# Side-chain changes in a minibinder against a bacterial heavy metal transporter

The target was a bacterial heavy metal transporter, or one domain of it: MKIEVENIKCGGCASSIRKGLLQVEGVTDAEVDVEGGAVDIEAPDSAREAVAAKLASMGYPEVGSVSGLRSASAKAKSFASCAVGRMSGE

The starting minibinder was: PRREMENARKEMLKQFKRFIADPEPSEMDVAEIEKDHNEVIKIFGVKDPVHLRTLNQLKEGMKNIVRAMQ

Computed backbone of the complex, before any changes:
């Protein structure tokens, strides 16, 4: 499946998003398109809602979702998530 | 390895400064940055003292940038 998300602006985000999505039950792989602002997830369609919720919790809400209640908070959260990804690059 | 973490922190602060300087209304609050930082630590299960120290330094830098832009 492919999900377009907000707030992907740095390479460290890709590492964090992959790490977080692999925690979701049913997800076997995830690839992040930083330039396209999208994530390609290898998971059954039944996992879509859980995947979208996990992305939002890390600061990457789905484009066009109604959950844009705290978009400024999501932007700041994405930078914290990005930093975690850069530290995983050890 | 510690130098890579310090470089990542500096790069992240530069990117944040450019990101928040975009022409959209600033709704960021320093208290929200601290809350979001704690949530990310919990979500990713960060426990390494060196990683926690680096994240805290990043948090403080982000708070200072927000204050400077308000």
């Amino acid at each position: 499946m492919k999900i377009e998300v907000e707030n992907i602006k740095c390479g460290g985000c890709a590492s964090s998003i992959r790490k977080g999505l692999l925690q979701v039950e049913g997800v076997t792989d995830a690839e992040v398109d930083v330039e396209g602002g999208a994530v390609d997830i290898e998971a059954p369609d039944s996992a879509r809602e859980a995947v979208a919720a996990k992305l939002a919790s890390m600061g990457y809400p789905e484009v066009g979702s109604v959950s844009g209640l705290r978009s400024a908070s999501a932007k700041a959260k994405s930078f914290a998530s990005c930093a975690v990804g850069r530290m995983s690059g050890e | 390895p510690r130098r890579e973490m310090e470089n990542a922190r500096k790069e992240m602060l530069k990117q944040f400064k450019r990101f928040i300087a975009d022409p959209e209304p600033s709704e960021m609050d320093v208290a929200e940055i601290e809350k979001d930082h704690n949530e990310v630590i919990k979500i990713f299960g960060v426990k390494d003292p060196v990683h926690l120290r680096t994240l805290n330094q990043l948090k403080e830098g982000m708070k200072n940038i927000v204050r400077a832009m308000q």

All structures and binding effects described here came from computation, not measurement.

## Binder positions 44 and 19

The first mutant made two changes to the starting baseline, F44L and L58G. Binder F44, on helix 2, lay against target S16, M58, S81 and V84, while L58, on helix 3, grazed target F79 and A83. The model expected binding to fall sharply and could not place the binder reliably. Leucine may have underfilled the phenylalanine's site, or glycine may have loosened helix 3.

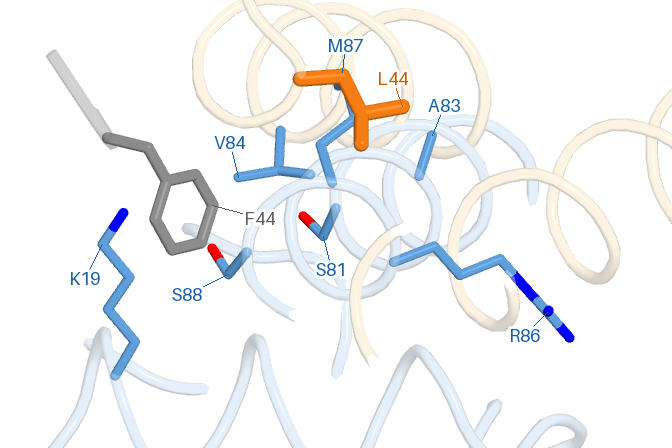
F44L overlaid on the baseline pose, with the old side chain gray, the new one orange and target residues, including S81, V84 and M87, blue. These views use one predicted model apiece and draw its polar contacts as dashes; the discussion ignores those that don't recur across predictions.

Next came F19M and K35Q. On binder helix 1, F19 touched target K9, K75 and F79; K35, on helix 2, had no regular partner. This mutant was predicted to bind about as well as the baseline and was not kept. M19 still met target K75 and F79, suggesting that an aromatic ring was unnecessary here.

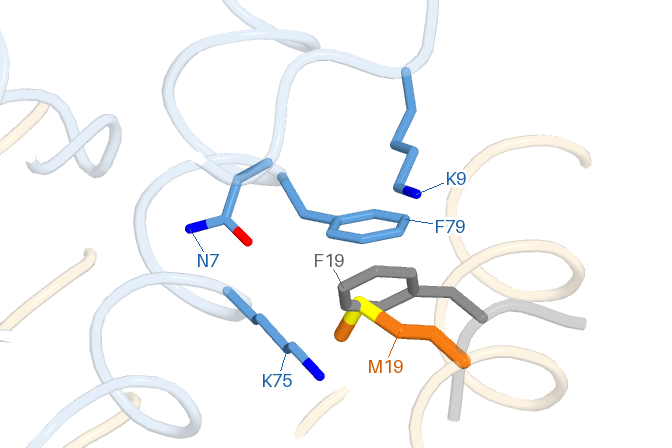
F19M beside target N7, K9, K75 and F79.

F19I replaced the same phenylalanine, alongside E24F at a loop position with no lasting target contact. Under these changes, predicted binding was far worse. No dependable complex emerged. Isoleucine branches close to the backbone and may have fitted poorly, although E24F could also have been responsible.

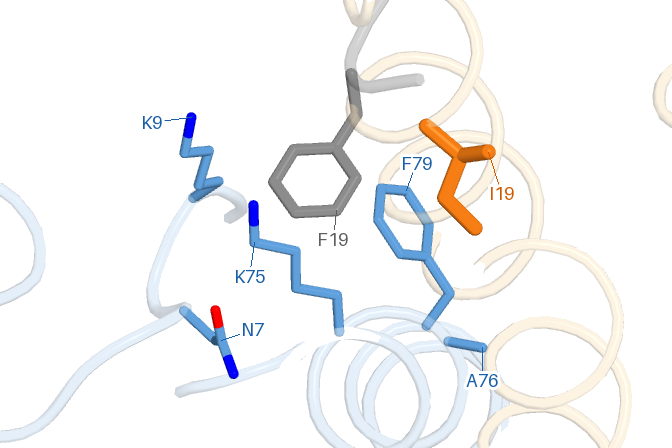
F19I overlaid on the baseline pose near target K9, K75, A76 and F79.

F19E put an acid in that phenylalanine's place, and P1S changed the binder's first residue, which had no steady partner. According to the model, the pair likely enhanced binding greatly, and it became the baseline. E19 rested on target F79, and binder D36 added packing against target S73. A negative charge plausibly suited the nearby target K9 and K75, though this structure showed no salt bridge to either.

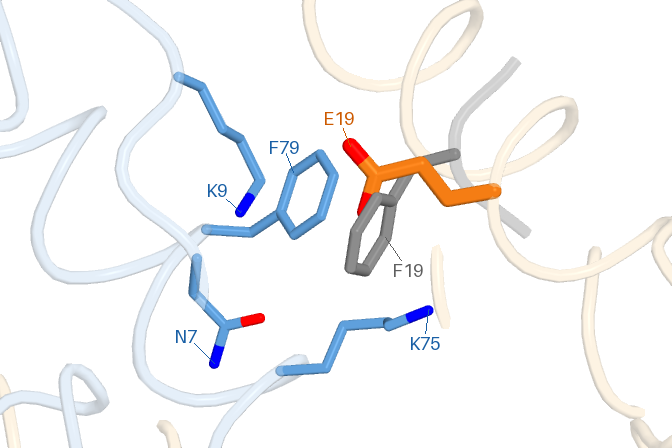
F19E beside target N7, K9, K75 and F79.

E19G then removed the side chain resting on target F79, while E4I, also on helix 1, removed a negative charge near target E90. With both in place, the target was predicted to be engaged far less well than by the baseline. The binder's position became uncertain. Glycine offers no packing and destabilizes helices, which may have outweighed any relief of repulsion.

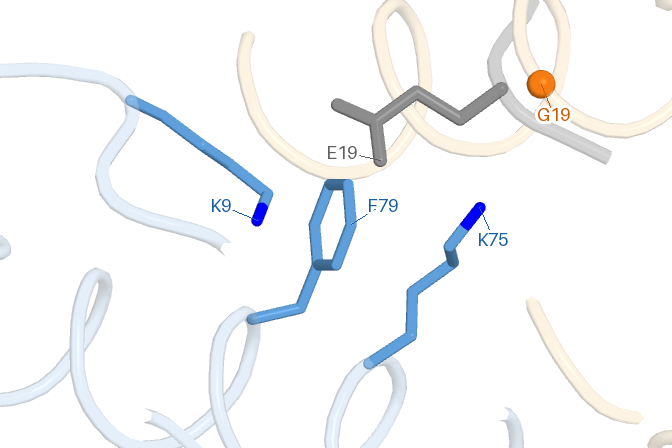
E19G overlaid on the baseline pose near target K9, K75 and F79.

## Helix 2 beside target S73

E27D and D36H both changed binder helix 2. E27 brushed target L69 and A72, whereas D36 hydrogen-bonded to target S73 and lay against both it and target K77. Binding was expected to drop steeply, and the model found no convincing arrangement. Losing the aspartate's hydrogen bond and its charge beside a lysine seemed the likelier cause.

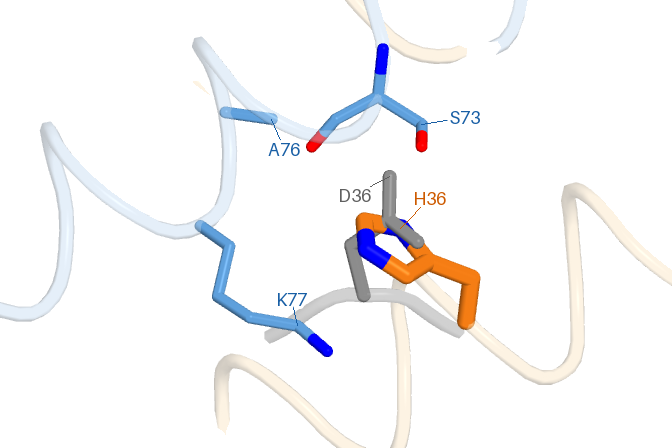
D36H beside target S73, A76 and K77.

The next mutant combined M28L, on helix 2 against target A72, with T54M, on helix 3 against target M87. It was predicted to be a stronger binder than the baseline and replaced it. L28 reached target A72 and S73, and M54 stayed on target M87. Binder F16 and E19 gained contacts with target A76 and K75, respectively, and binder E32 hydrogen-bonded to target S73. Either change may have seated the binder more snugly.

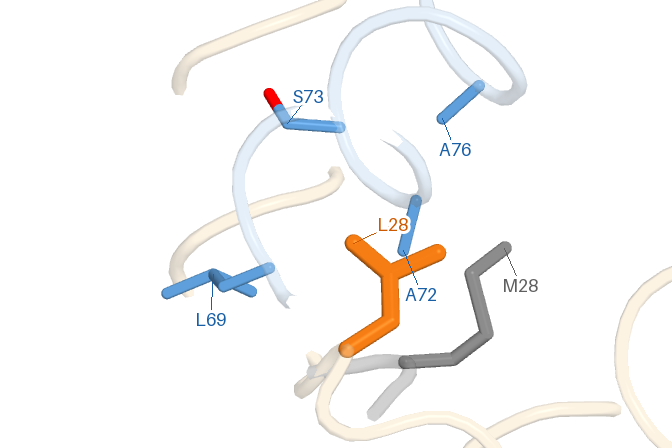
M28L beside target L69, A72, S73 and A76.

E11H altered a helix 1 residue that now only skimmed target R86, and E32Y replaced the glutamate bonded to target S73. Modelled binding was worse under this pair. Y32 leaned on target L69 instead, which apparently did not repay the lost hydrogen bond; H11 remained marginal.

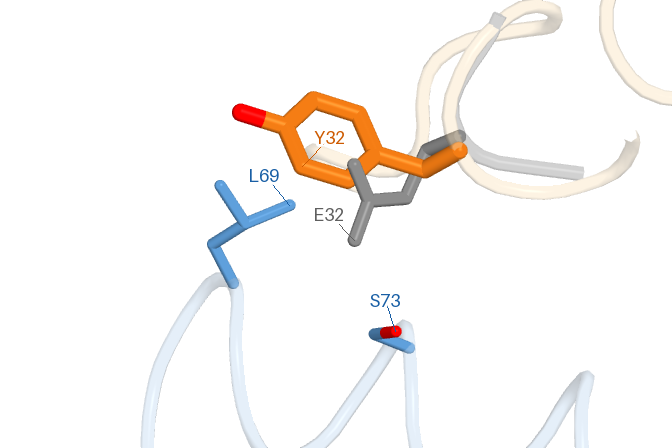
E32Y beside target L69 and S73.

## Helix 3 and the region around the first loop

M54Q and L55R changed neighbours on binder helix 3 that both touched target M87, with L55 also meeting target V84. By the model's account, they likely diminished binding severely. No bound position could be trusted, perhaps because polar and charged groups are costly to bury against hydrophobic residues.

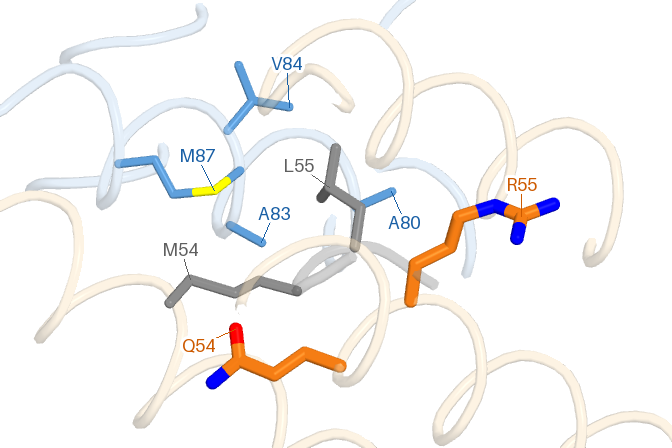
L55R and M54Q overlaid on the baseline pose near target A80, A83, V84 and M87.

P23I, in the binder's loop after helix 1, was paired with D29L, early in helix 2. Neither old residue touched the target consistently. With these changes, the model had the target engaged better than by the baseline, and both were carried forward. I23 settled against target A72 and K75, and L29 against target L69 and A72. Together they probably extended the hydrophobic interface.

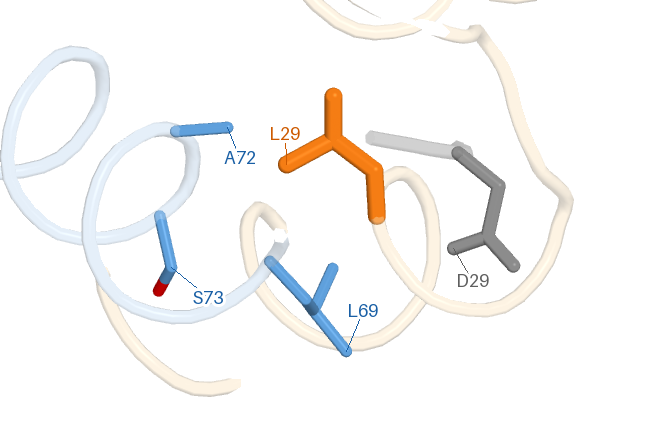
D29L beside target L69, A72 and S73.

E19D and L55V shortened two binder side chains. E19 now lay on target K75 and F79, forming a salt bridge with the lysine, and L55 covered target V84 and M87. The model expected binding to fall. D19 bridged to target K9 instead but lost its packing, and V55 scarcely reached its partners. Length may have mattered at either position.

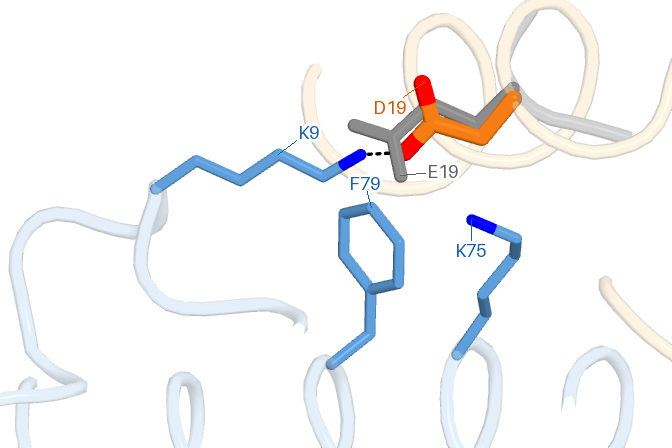
E19D beside target K9, K75 and F79.

## The face around target F79 and V84

On binder helix 2, E39R reversed a charge that formed a salt bridge with target K77, and F44Y added a hydroxyl to the ring among target S16, M58, S81 and V84. This mutant was computed to be a much weaker binder than the baseline. Y44 kept its packing and hydrogen-bonded to target S81 and the backbone of target K19, but R39 set a positive charge beside target K77. Repulsion was a plausible cause, though tyrosine was never tested alone.

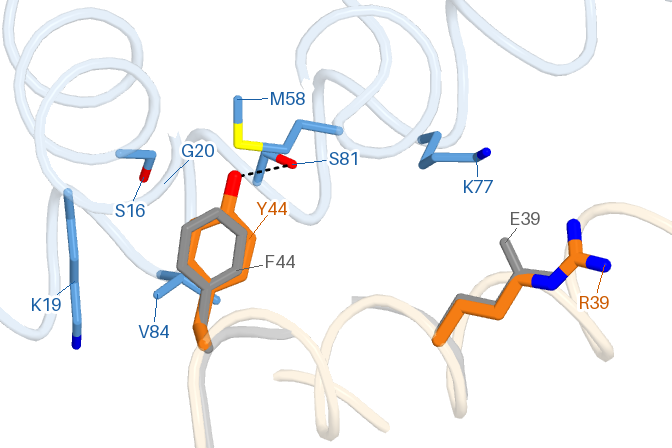
F44Y and E39R among target S16, K19, M58, K77, S81 and V84.

S26R changed a binder loop residue that grazed target L69, and M62F a helix 3 residue lying on target A76 and F79. Under these changes, computed binding was much worse. R26 had no stable contact, and F62 kept both partners, but binder E19 lost target F79 and binder E32 lost target S73. The rigid ring may have shifted the binder.

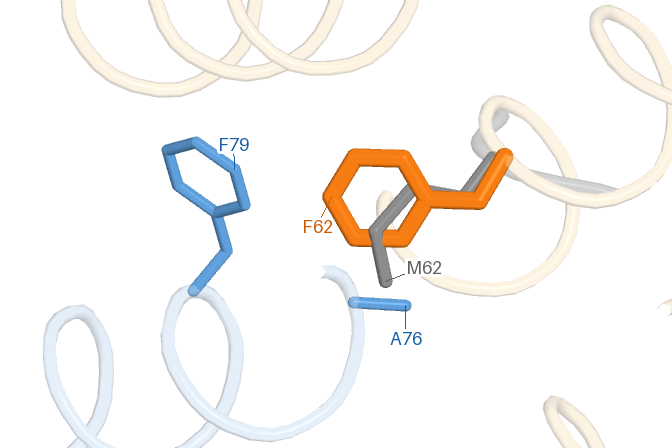
M62F beside target A76 and F79.

I20Q came with V46F. Binder I20, on helix 1, only brushed target K75, while V46, in the loop after helix 2, sat on target V84. The model indicated that binding was likely much diminished. Q20 stayed peripheral and F46 touched target M87 as well as V84, so the contacts did not explain the loss.

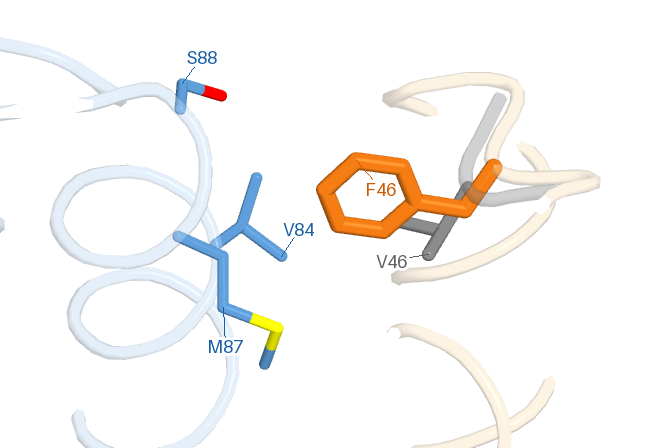
V46F beside target V84, M87 and S88.

L28E and L58F replaced binder leucines, the first resting on target L69 and the second just reaching target F79, A80 and A83. With these in place, predicted engagement roughly matched the baseline, which was retained. E28 kept its contact and F58 packed against all three of its neighbours, but binder M62 lost target A76 and F79. Gain and loss may have cancelled.

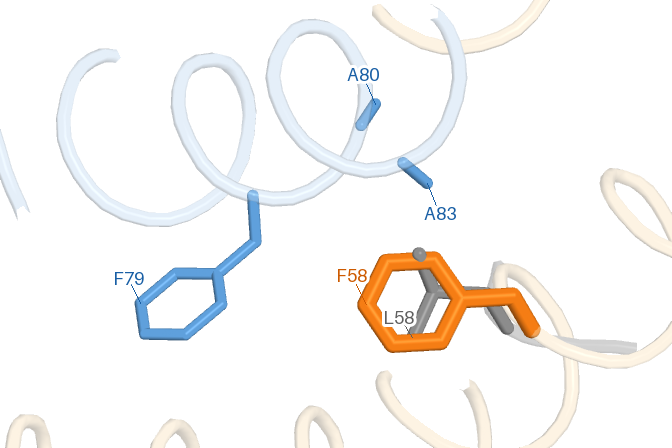
L58F beside target F79, A80 and A83.

I33Q changed a helix 2 residue on target A76, and M54F a helix 3 residue on target A83 and M87. For this pair, the model expected a large drop in binding. Both new residues kept those partners, although binder E32 lost its hydrogen bond to target S73. A polar amide against alanine, or a stiff ring replacing flexible methionine, might have fitted poorly.

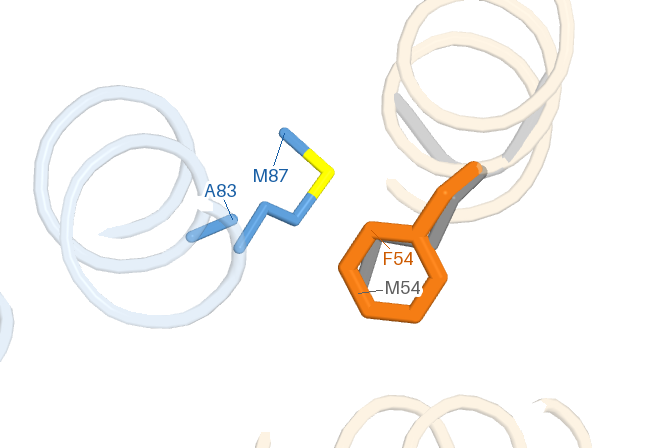
M54F beside target A83 and M87.

I43Q and F44V altered the end of binder helix 2. I43 lay on target S57 and M58, with a backbone hydrogen bond to target Q23; F44 still met target S16, M58, S81 and V84. The mutant was predicted to be a far weaker binder than the baseline. Q43 merely skimmed target S57, and V44 kept only target V84, suggesting that this site needed hydrophobic bulk.

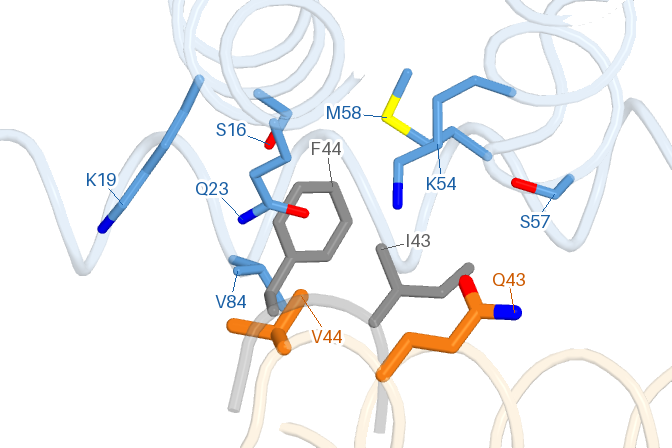
F44V and I43Q among target S16, Q23, S57, M58 and V84.

## The interface as a whole

The best design carried P1S, F19E, P23I, M28L, D29L and T54M. It had a confidently modelled interface and was predicted to bind far better than the start.

Its sequence was: SRREMENARKEMLKQFKREIADIEPSELLVAEIEKDHNEVIKIFGVKDPVHLRMLNQLKEGMKNIVRAMQ

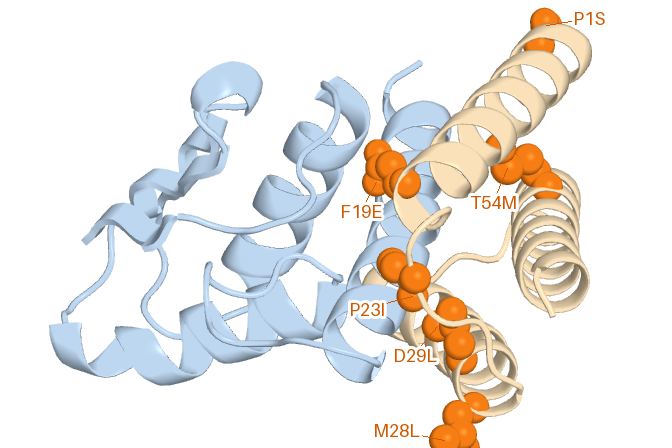
The final complex, with the target pale blue, the binder pale orange and side chains that differ from the start as orange spheres.

Because changes came in pairs, preferences at single positions remained inferences. The predictions favored a broad hydrophobic face: binder M12, F16 and M62 around target F79; I43 and F44 against target M58; and V46, M54 and L55 over the patch formed by target V84 and M87. They also favored aliphatic residues at binder positions 23, 29 and 33, along target L69 to A76.

Among polar contacts, they favored glutamate at binder position 19, long enough to pack on target F79 while pairing with target K75, and acids at 32, 36 and 39 facing target S73 and K77.

They argued against glycine in the binder's helices, positive charge beside target K77, smaller side chains at 44 and 55, and polar replacements at 33, 43, 54 and 55. Extra bulk was no dependable remedy: mutants with phenylalanine at 46, 54 or 62 kept that position's contacts, yet were predicted to bind far worse.